Client: What are the two sequences?

Consultant: The target is a response regulatory domain-containing protein from the Microgenomates group: MKSILLVEDDLDIQTIYSQKLELEGYKVLLASDAHQGLSILKSDHQDLILLDIMLPGKINGFEFLEYIKKDEKLKNIPIIVLTNLDTEKESALRLGARDYLIKANTNLNEIVAKVKKYI

The starting binder is a nanobody: QVQLQESGGGLVQPGGSLRLSCTASESIDNFFFMGWYRQISGKERELVARISSLGLYRDYSDSVKGRFTITRDNTKNTVYLQMNSLKRGDTAVYYCNASRIRNKKLDDIWGQGTQVTVSS

Predicted structure:
């Protein structure tokens, strides 16, 4: 069973995305900020990360992305950015994100299709 | 609020060099981009260079690639723009910019600007 880390601070969005991905046969771990996401990655293997870069707390979502791509154990985990910030697609891709999806423009089946593309 | 102070502007001959500095009034660790924009007289402000939090991503306009280098020193709360091989077309007011997410919104902070004049 492939495991997905969803980094998303909105609890309703966490529920909607995790329920859909679990129906598709994935295990989903939830983080509400970058610190929780990094903590999970230290203790548990993840096959893919879904990341909203608009995160609360001290570690911003771009810093989270840079942290993962700098870490030799974690850098190969595919990261799909899934966010409503629509101005930074090229920046995220250059930092090593595999894809960049705008939540408002992306239905649940499209999210699943993108996940299947990378794992 | 965070204030950005530019320095290092001035008058230089074509082919010369300048180094701009931008120092923030508080820690810059959580600004996901810091950088430089310029406003050439009569034109809109345009990106020159920007650098990510950890420095792994640097973005340059095509007109300055290979001539300008952006660096960031988080311990000094400062971003630098090394400008080499300056051309008359580089004459502009250069503005420091810092971007972060606060309260789920983009928070852009701008300096007051420093004049760079390239003239023989």
């Amino acid at each position: 069973m492939k495991s997905i880390l969803l980094v998303e601070d909105d609890l309703d969005i966490q529920t909607i995305y995790s329920q859909k991905l679990e129906l598709e046969g994935y295990k989903v771990l939830l983080a509400s900020d970058a610190h929780q996401g990094l903590s999970i990655l230290k203790s548990d293997h993840q096959d893919l990360i879904l990341l909203d870069i608009m995160l609360p707390g001290k570690i911003n979502g771009f810093e989270f992305l840079e942290y993962i791509k700098k870490d030799e154990k974690l850098k190969n985990i595919p990261i799909i950015v899934l966010t409503n910030l629509d101005t930074e697609k090229e920046s995220a891709l250059r930092l090593g994100a595999r894809d960049y999806l705008i939540k408002a423009n992306t239905n649940l089946n499209e999210i699943v299709a993108k996940v299947k593309k990378y794992i | 609020q965070v204030q950005l102070q530019e320095s290092g502007g001035g008058l230089v001959q074509p082919g010369g060099s300048l180094r701009l500095s931008c120092t923030a009034s508080e820690s810059i660790d959580n600004f996901f981009f810091m950088g430089w924009y310029r406003q050439i007289s009569g034109k809109e402000r345009e990106l020159v260079a920007r650098i990510s939090s950890l420095g792994l991503y640097r973005d340059y306009s095509d007109s300055v690639k290979g001539r300008f280098t952006i660096t960031r020193d988080n311990t000094k709360n400062t971003v630098y723009l090394q400008m080499n091989s300056l051309k008359r077309g580089d004459t502009a007011v250069y503005y420091c910019n810092a971007s972060r997410i606060r309260n789920k919104k983009l928070d852009d902070i701008w300096g007051q600007g420093t004049q760079v004049t390239v003239s023989s």

Client: Where does it sit?

Consultant: On a patch of helices and loops. Every structure and binding outcome here is predicted rather than measured, and numbering runs sequentially along each chain, not by an antibody scheme. The binder's CDR1 meets the target's Asn60, Phe62, Glu88 and Ser91. CDR2 gathers around target Glu66, with binder Arg50 salt-bridging to Glu88, while CDR3 reaches target Met54 and Asp9.

Client: Claim: the F33Y+S52E variant and the starting design bind about equally. True or false?

Consultant: False; the variant is predicted to bind worse, with no reliable pose. In the starting binder, Phe33 packs against target Glu88 and Ser91, and Ser52 hydrogen-bonds to target Glu66. A glutamate there may repel Glu66, though the tyrosine could share the blame. The starting design remains the current lead.

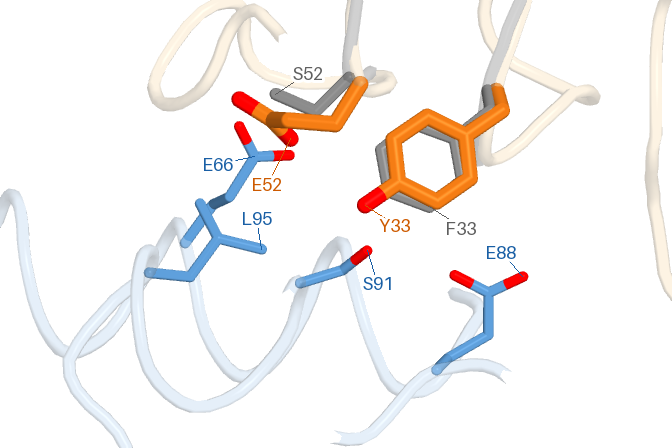
F33Y+S52E overlaid on the earlier pose near target Glu66, Glu88 and Ser91, with old side chains gray, new ones orange and target residues blue. Dashes in these pictures mark polar contacts in a single prediction; the text follows the consensus of the predictions, so the two can differ.

Client: How should L54R be ranked against the current lead?

Consultant: Above it in predicted binding, so it is carried forward. Binder Leu54, in CDR2, lay against target Glu66 and bonded to it through the backbone. With arginine the pose shifts: residue 54 rests on target Lys58 and Glu63, and its backbone bonds to Glu63. Binder Ser52 also trades Glu66 for Glu63, and Phe32 gains a backbone bond to target Asn60. The benefit may come from this reseating, since the arginine forms no salt bridge.

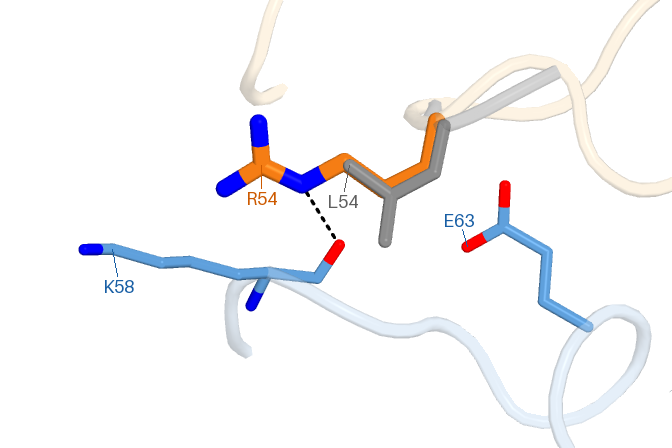
L54R beside target Lys58 and Glu63, with the old binder overlaid on the new pose.

Client: What's R54D+I101F likely to do to binding?

Consultant: Likely diminish it greatly; no dependable pose emerges. Aspartate would put a negative charge beside target Glu63, where binder Arg54 sat. In CDR3, phenylalanine adds bulk where Ile101 touched target Met54. Either could be responsible.

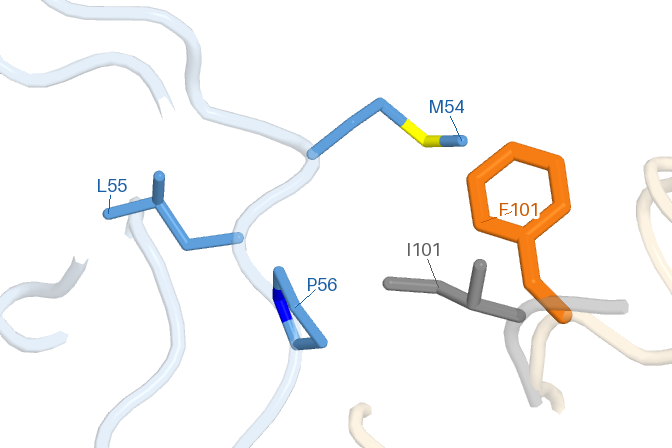
I101F overlaid on the earlier pose near target Met54, Leu55 and Pro56.

Client: How does L56I stack up against the current lead?

Consultant: Roughly level in predicted binding, so leucine stays. Both side chains pack against target Glu63, suggesting that this CDR2 position tolerates a change in branching.

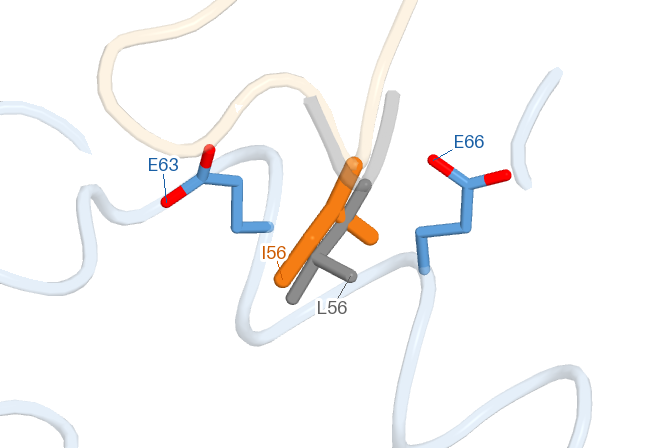
L56I beside target Glu63 and Glu66.

Client: Explain briefly how S53T+L56D+D59L changes binding.

Consultant: It is predicted to erode binding severely, leaving no trustworthy pose. Binder Ser53 hydrogen-bonds to the target's Lys58 backbone and Glu63, Leu56 leans on Glu63, and Asp59 salt-bridges to target Arg94. The variant removes that charge pair and brings an acid toward Glu63. Both are plausible costs, but neither is isolated.

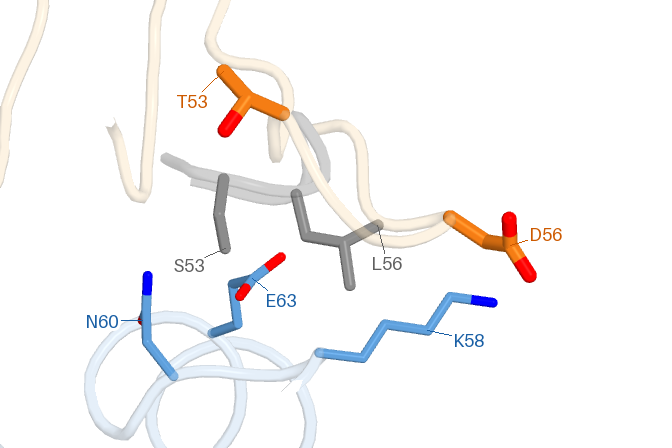
S53T and L56D near target Lys58, Asn60 and Glu63.

Client: Claim: S53N+G55W+K105L and the current lead bind about equally. True or false?

Consultant: False; predicted binding is far worse, and the variant has no settled placement. Binder Gly55 bonds to target Glu63 through its backbone, and tryptophan may not fit so close an approach. Ser53's bonds are also at stake, whereas binder Lys105 only grazes target Met54.

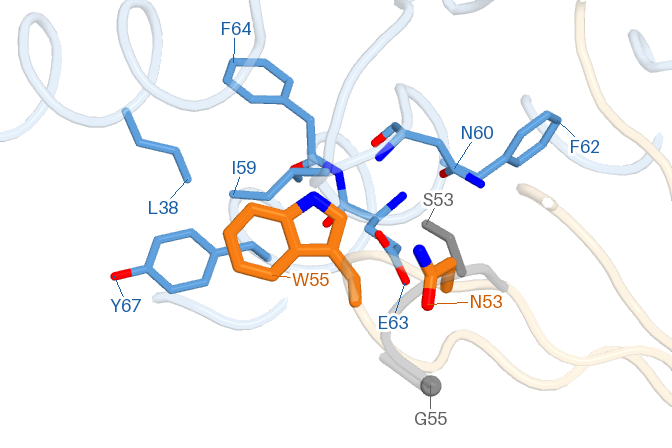
G55W and S53N overlaid on the earlier pose near target Ile59, Asn60, Glu63 and Tyr67.

Client: How should S53P+G55S+K105P be ranked?

Consultant: Far below the current lead in the predictions, again without a credible pose. Proline removes binder Ser53's hydrogen-bonding hydroxyl, and prolines restrict the backbone in both CDR2 and CDR3. Losing Gly55 may also disturb the turn facing target Glu63, but the effects cannot be separated.

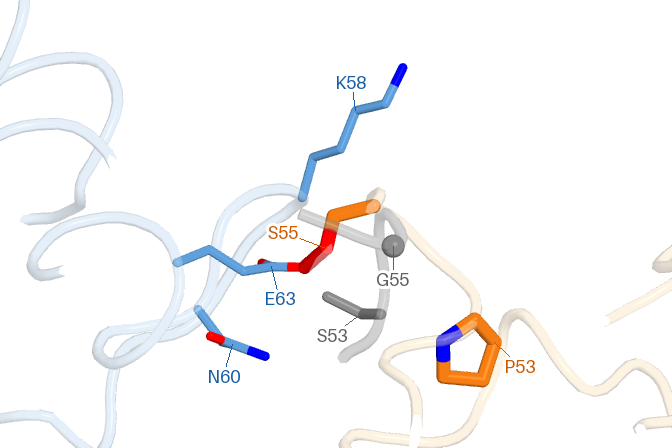
G55S and S53P near target Lys58, Asn60 and Glu63.

Client: What's I101R likely to do to binding?

Consultant: Likely enhance it, and this variant becomes the current lead. Binder Ile101 touched only target Met54. Arginine keeps that contact, extends it to Pro56 and salt-bridges to Asp9. A long aliphatic stem with a positive tip seems well suited to a nonpolar patch bordered by an acid.

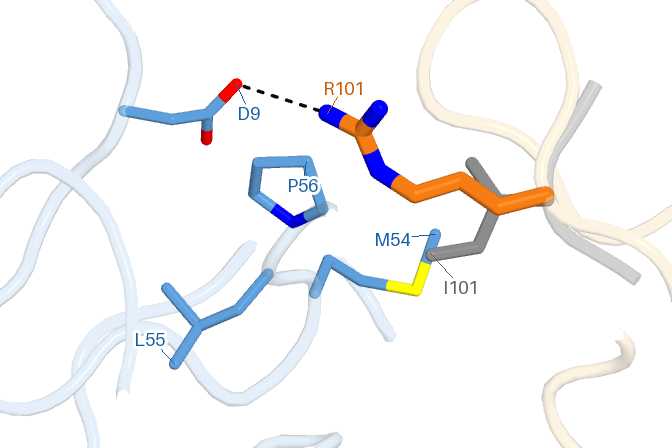
I101R beside target Asp9, Met54 and Pro56.

Client: How does D59H stack up?

Consultant: Behind the current lead in predicted binding. Binder Asp59's salt bridge to target Arg94 becomes a hydrogen bond from histidine. The partner is the same, so the lost charge pairing probably explains the drop.

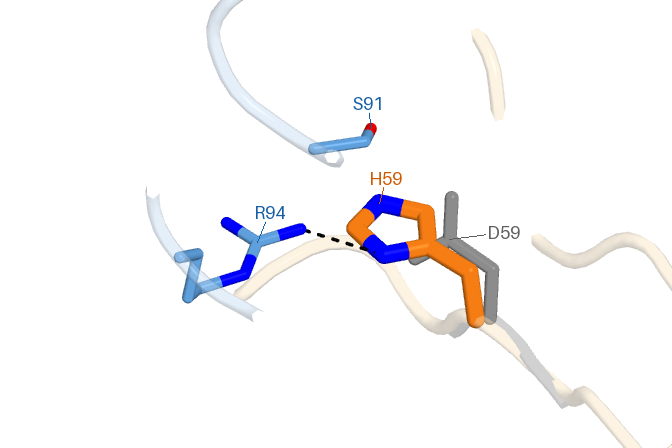
D59H near target Ser91 and Arg94.

Client: Explain briefly how S53N alone changes binding.

Consultant: It is predicted to erode it. Binder Ser53 bonds to both the target's Lys58 backbone and Glu63, while asparagine keeps only the Lys58 bond. In this version of the loop, nothing appears to replace the lost link.

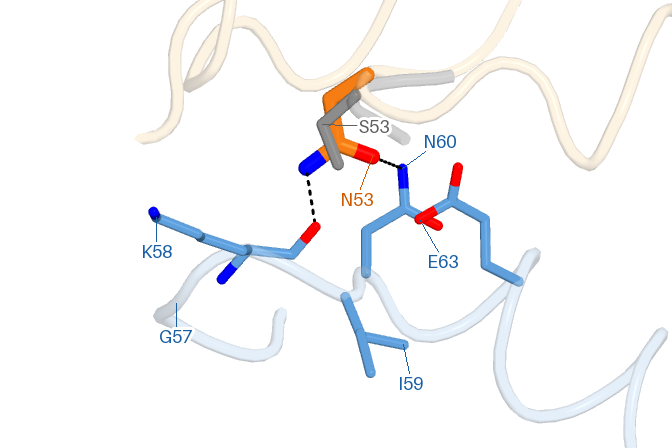
S53N near target Gly57, Lys58 and Glu63.

Client: Claim: S53N+R54A and the current lead bind about equally. True or false?

Consultant: True, about equally in the predictions, so neither substitution is adopted here. Binder Asn53 again lacks the bond to target Glu63. Ala54 gives up arginine's packing on target Lys58 and Glu63 but keeps the backbone bond. Since S53N alone fares worse, alanine seems to compensate, though the contacts don't show how.

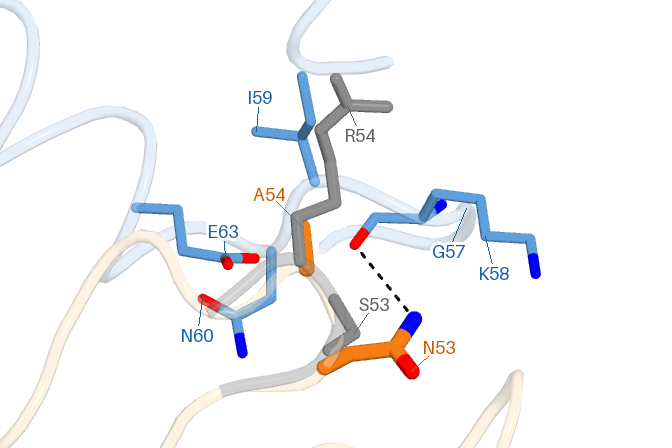
S53N+R54A near target Lys58, Ile59 and Glu63.

Client: How should S52A+R54A be ranked?

Consultant: Above the current lead in predicted binding, and both substitutions are carried forward. Binder Ala52 loses serine's hydrogen bond to target Glu63 but still packs there. Ala54 retains its backbone bond to Glu63, adds a backbone-to-backbone bond with target Lys58 and nestles against Ile59. Binder Tyr57 also gains contact with target Glu66. Smaller side chains may let CDR2 settle closer, though the credit belongs to the pair.

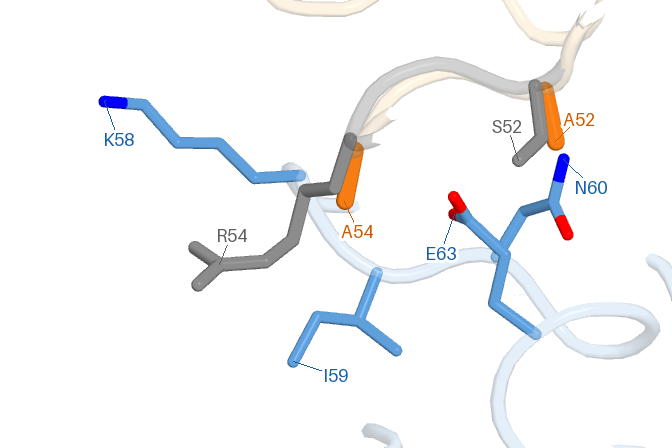
S52A+R54A near target Lys58, Ile59 and Glu63.

Client: What's F32L+A54L+R101L likely to do to binding?

Consultant: Likely diminish it sharply, with no convincing pose. All three CDRs change. Binder Phe32 loses the ring that lies against target Ile53, Met54, Asn60 and Phe62, position 54 grows bulkier beside target Ile59, and position 101 loses the charge that pairs with target Asp9. Any of these could contribute.

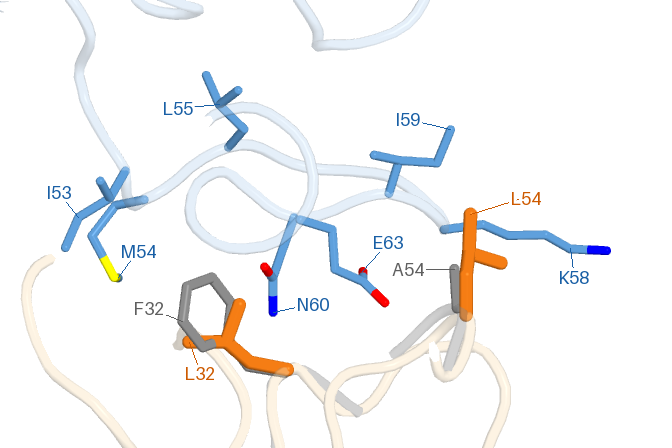
F32L and A54L overlaid on the earlier pose near target Met54, Ile59, Asn60 and Glu63.

Client: How does A52S+L56Y+R101F stack up?

Consultant: Far behind the current lead in predicted binding. Binder Ser52 regains its bond to target Glu63, and Tyr56 keeps leucine's contacts. Phe101 packs on target Met54, Leu55 and Pro56, but lacks arginine's salt bridge to Asp9 and hydrogen bond to the Met54 backbone. Binder Lys104 also loses a salt bridge to target Asp10, and Phe32 leaves target Ile53. The missing CDR3 charge pairs are the likeliest cause, although the other substitutions may matter.

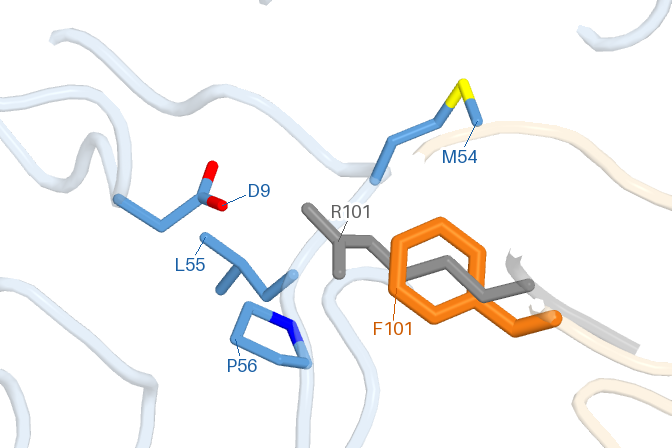
R101F beside target Asp9, Met54, Leu55 and Pro56.

Client: Explain briefly how F32K changes binding.

Consultant: It is predicted to erode binding drastically, and no reliable pose remains. This single substitution replaces the binder's ring against target Ile53, Met54, Asn60 and Phe62 with a flexible, charged chain. That largely nonpolar spot probably suits an aromatic surface and offers little to offset burying a charge.

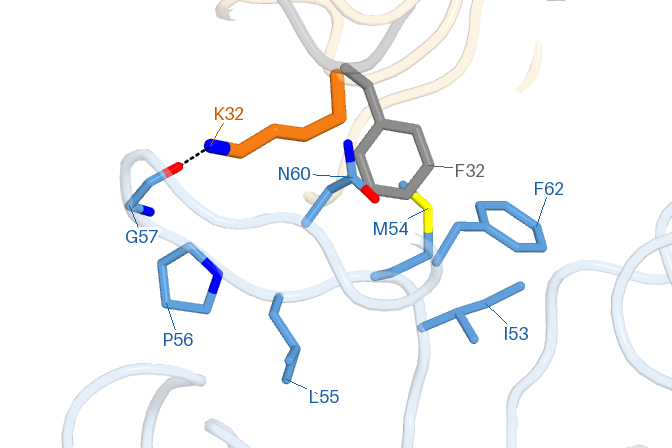
F32K near target Ile53, Met54, Asn60 and Phe62.

Client: Claim: S53N+R100V+K104R and the current lead bind about equally. True or false?

Consultant: False; the variant is predicted to bind better and becomes the current lead. Binder Asn53 gives up serine's bond to target Glu63, but now bonds to the backbones of both Gly57 and Lys58 and packs on Lys58. The neighboring alanines may allow this fit. Binder Arg104 salt-bridges to target Asp9 where lysine paired with Asp10, and still touches Asp10. Position 100 has no lasting target contact either way, and binder Phe32 slips off target Ile53. No single substitution can take the credit.

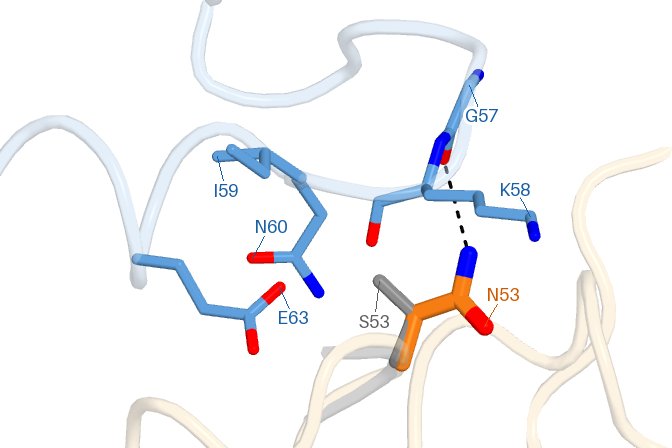
S53N near target Gly57, Lys58 and Glu63.

Client: How should F32L+N53S+A54L be ranked?

Consultant: Far below the current lead in predicted binding. Binder Leu32 holds on to target Asn60 but loses the ring's contacts with Met54 and Phe62. Ser53 recovers target Glu63 while releasing Gly57, and Leu54 packs more widely but loses the backbone bond to target Lys58. Weaker CDR1 packing and a displaced CDR2 could both contribute.

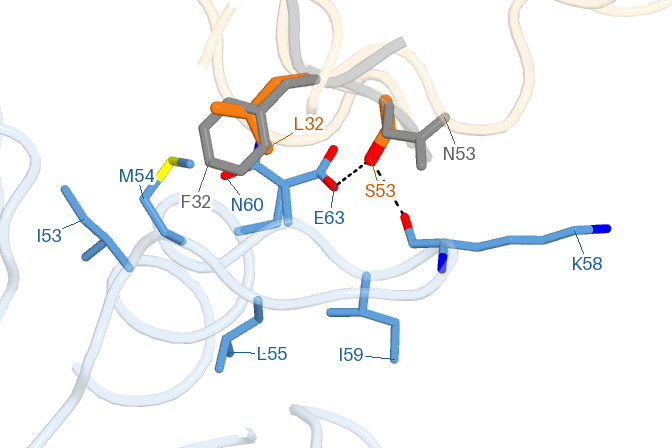
F32L and N53S near target Met54, Lys58, Asn60 and Glu63.

Client: Which design is best overall?

Consultant: The one carrying S52A+S53N+L54A+R100V+I101R+K104R relative to the start. Its modelled interface is confident, and it is predicted to bind far better than the starting nanobody: QVQLQESGGGLVQPGGSLRLSCTASESIDNFFFMGWYRQISGKERELVARIANAGLYRDYSDSVKGRFTITRDNTKNTVYLQMNSLKRGDTAVYYCNASVRRNRKLDDIWGQGTQVTVSS

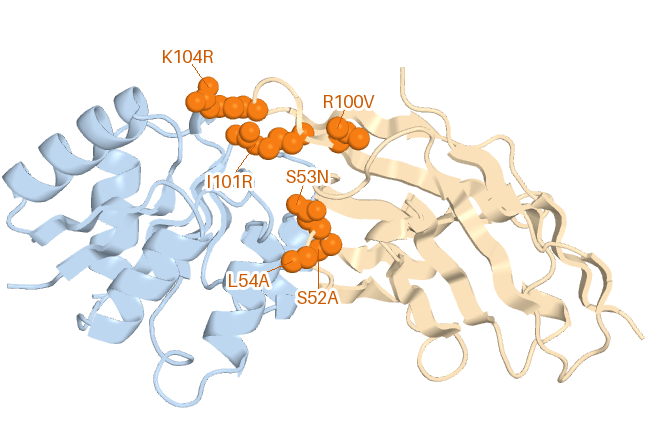
The whole final complex, with the target pale blue, the binder pale orange and side chains that differ from the start as orange spheres.

Client: So what does this target want from a binder?

Consultant: The predictions favor an aromatic ring at binder position 32, against target Met54 and Phe62. They favor a compact CDR2, with Ala52, Ala54 and Gly55, whose backbone bonds to target Glu63 and Lys58. Asn53 fits in that setting, though it is a liability beside Ser52 and Arg54. Position 56 accepts leucine or isoleucine, and Tyr57 lies across the target's helices at Phe62, Glu66 and Leu95.

They also favor complementary charges: binder Arg101 and Arg104 toward target Asp9, Asp59 toward Arg94, and the unchanged Arg50 toward Glu88. The Arg101 and Asp59 pairings have the most direct support.

Avoid lysine at binder position 32 and histidine at 59. On the less certain evidence of combined substitutions, also avoid leucine at 32, acids in CDR2 facing target Glu63 or Glu66, added bulk or proline in that turn, and purely hydrophobic side chains at 101.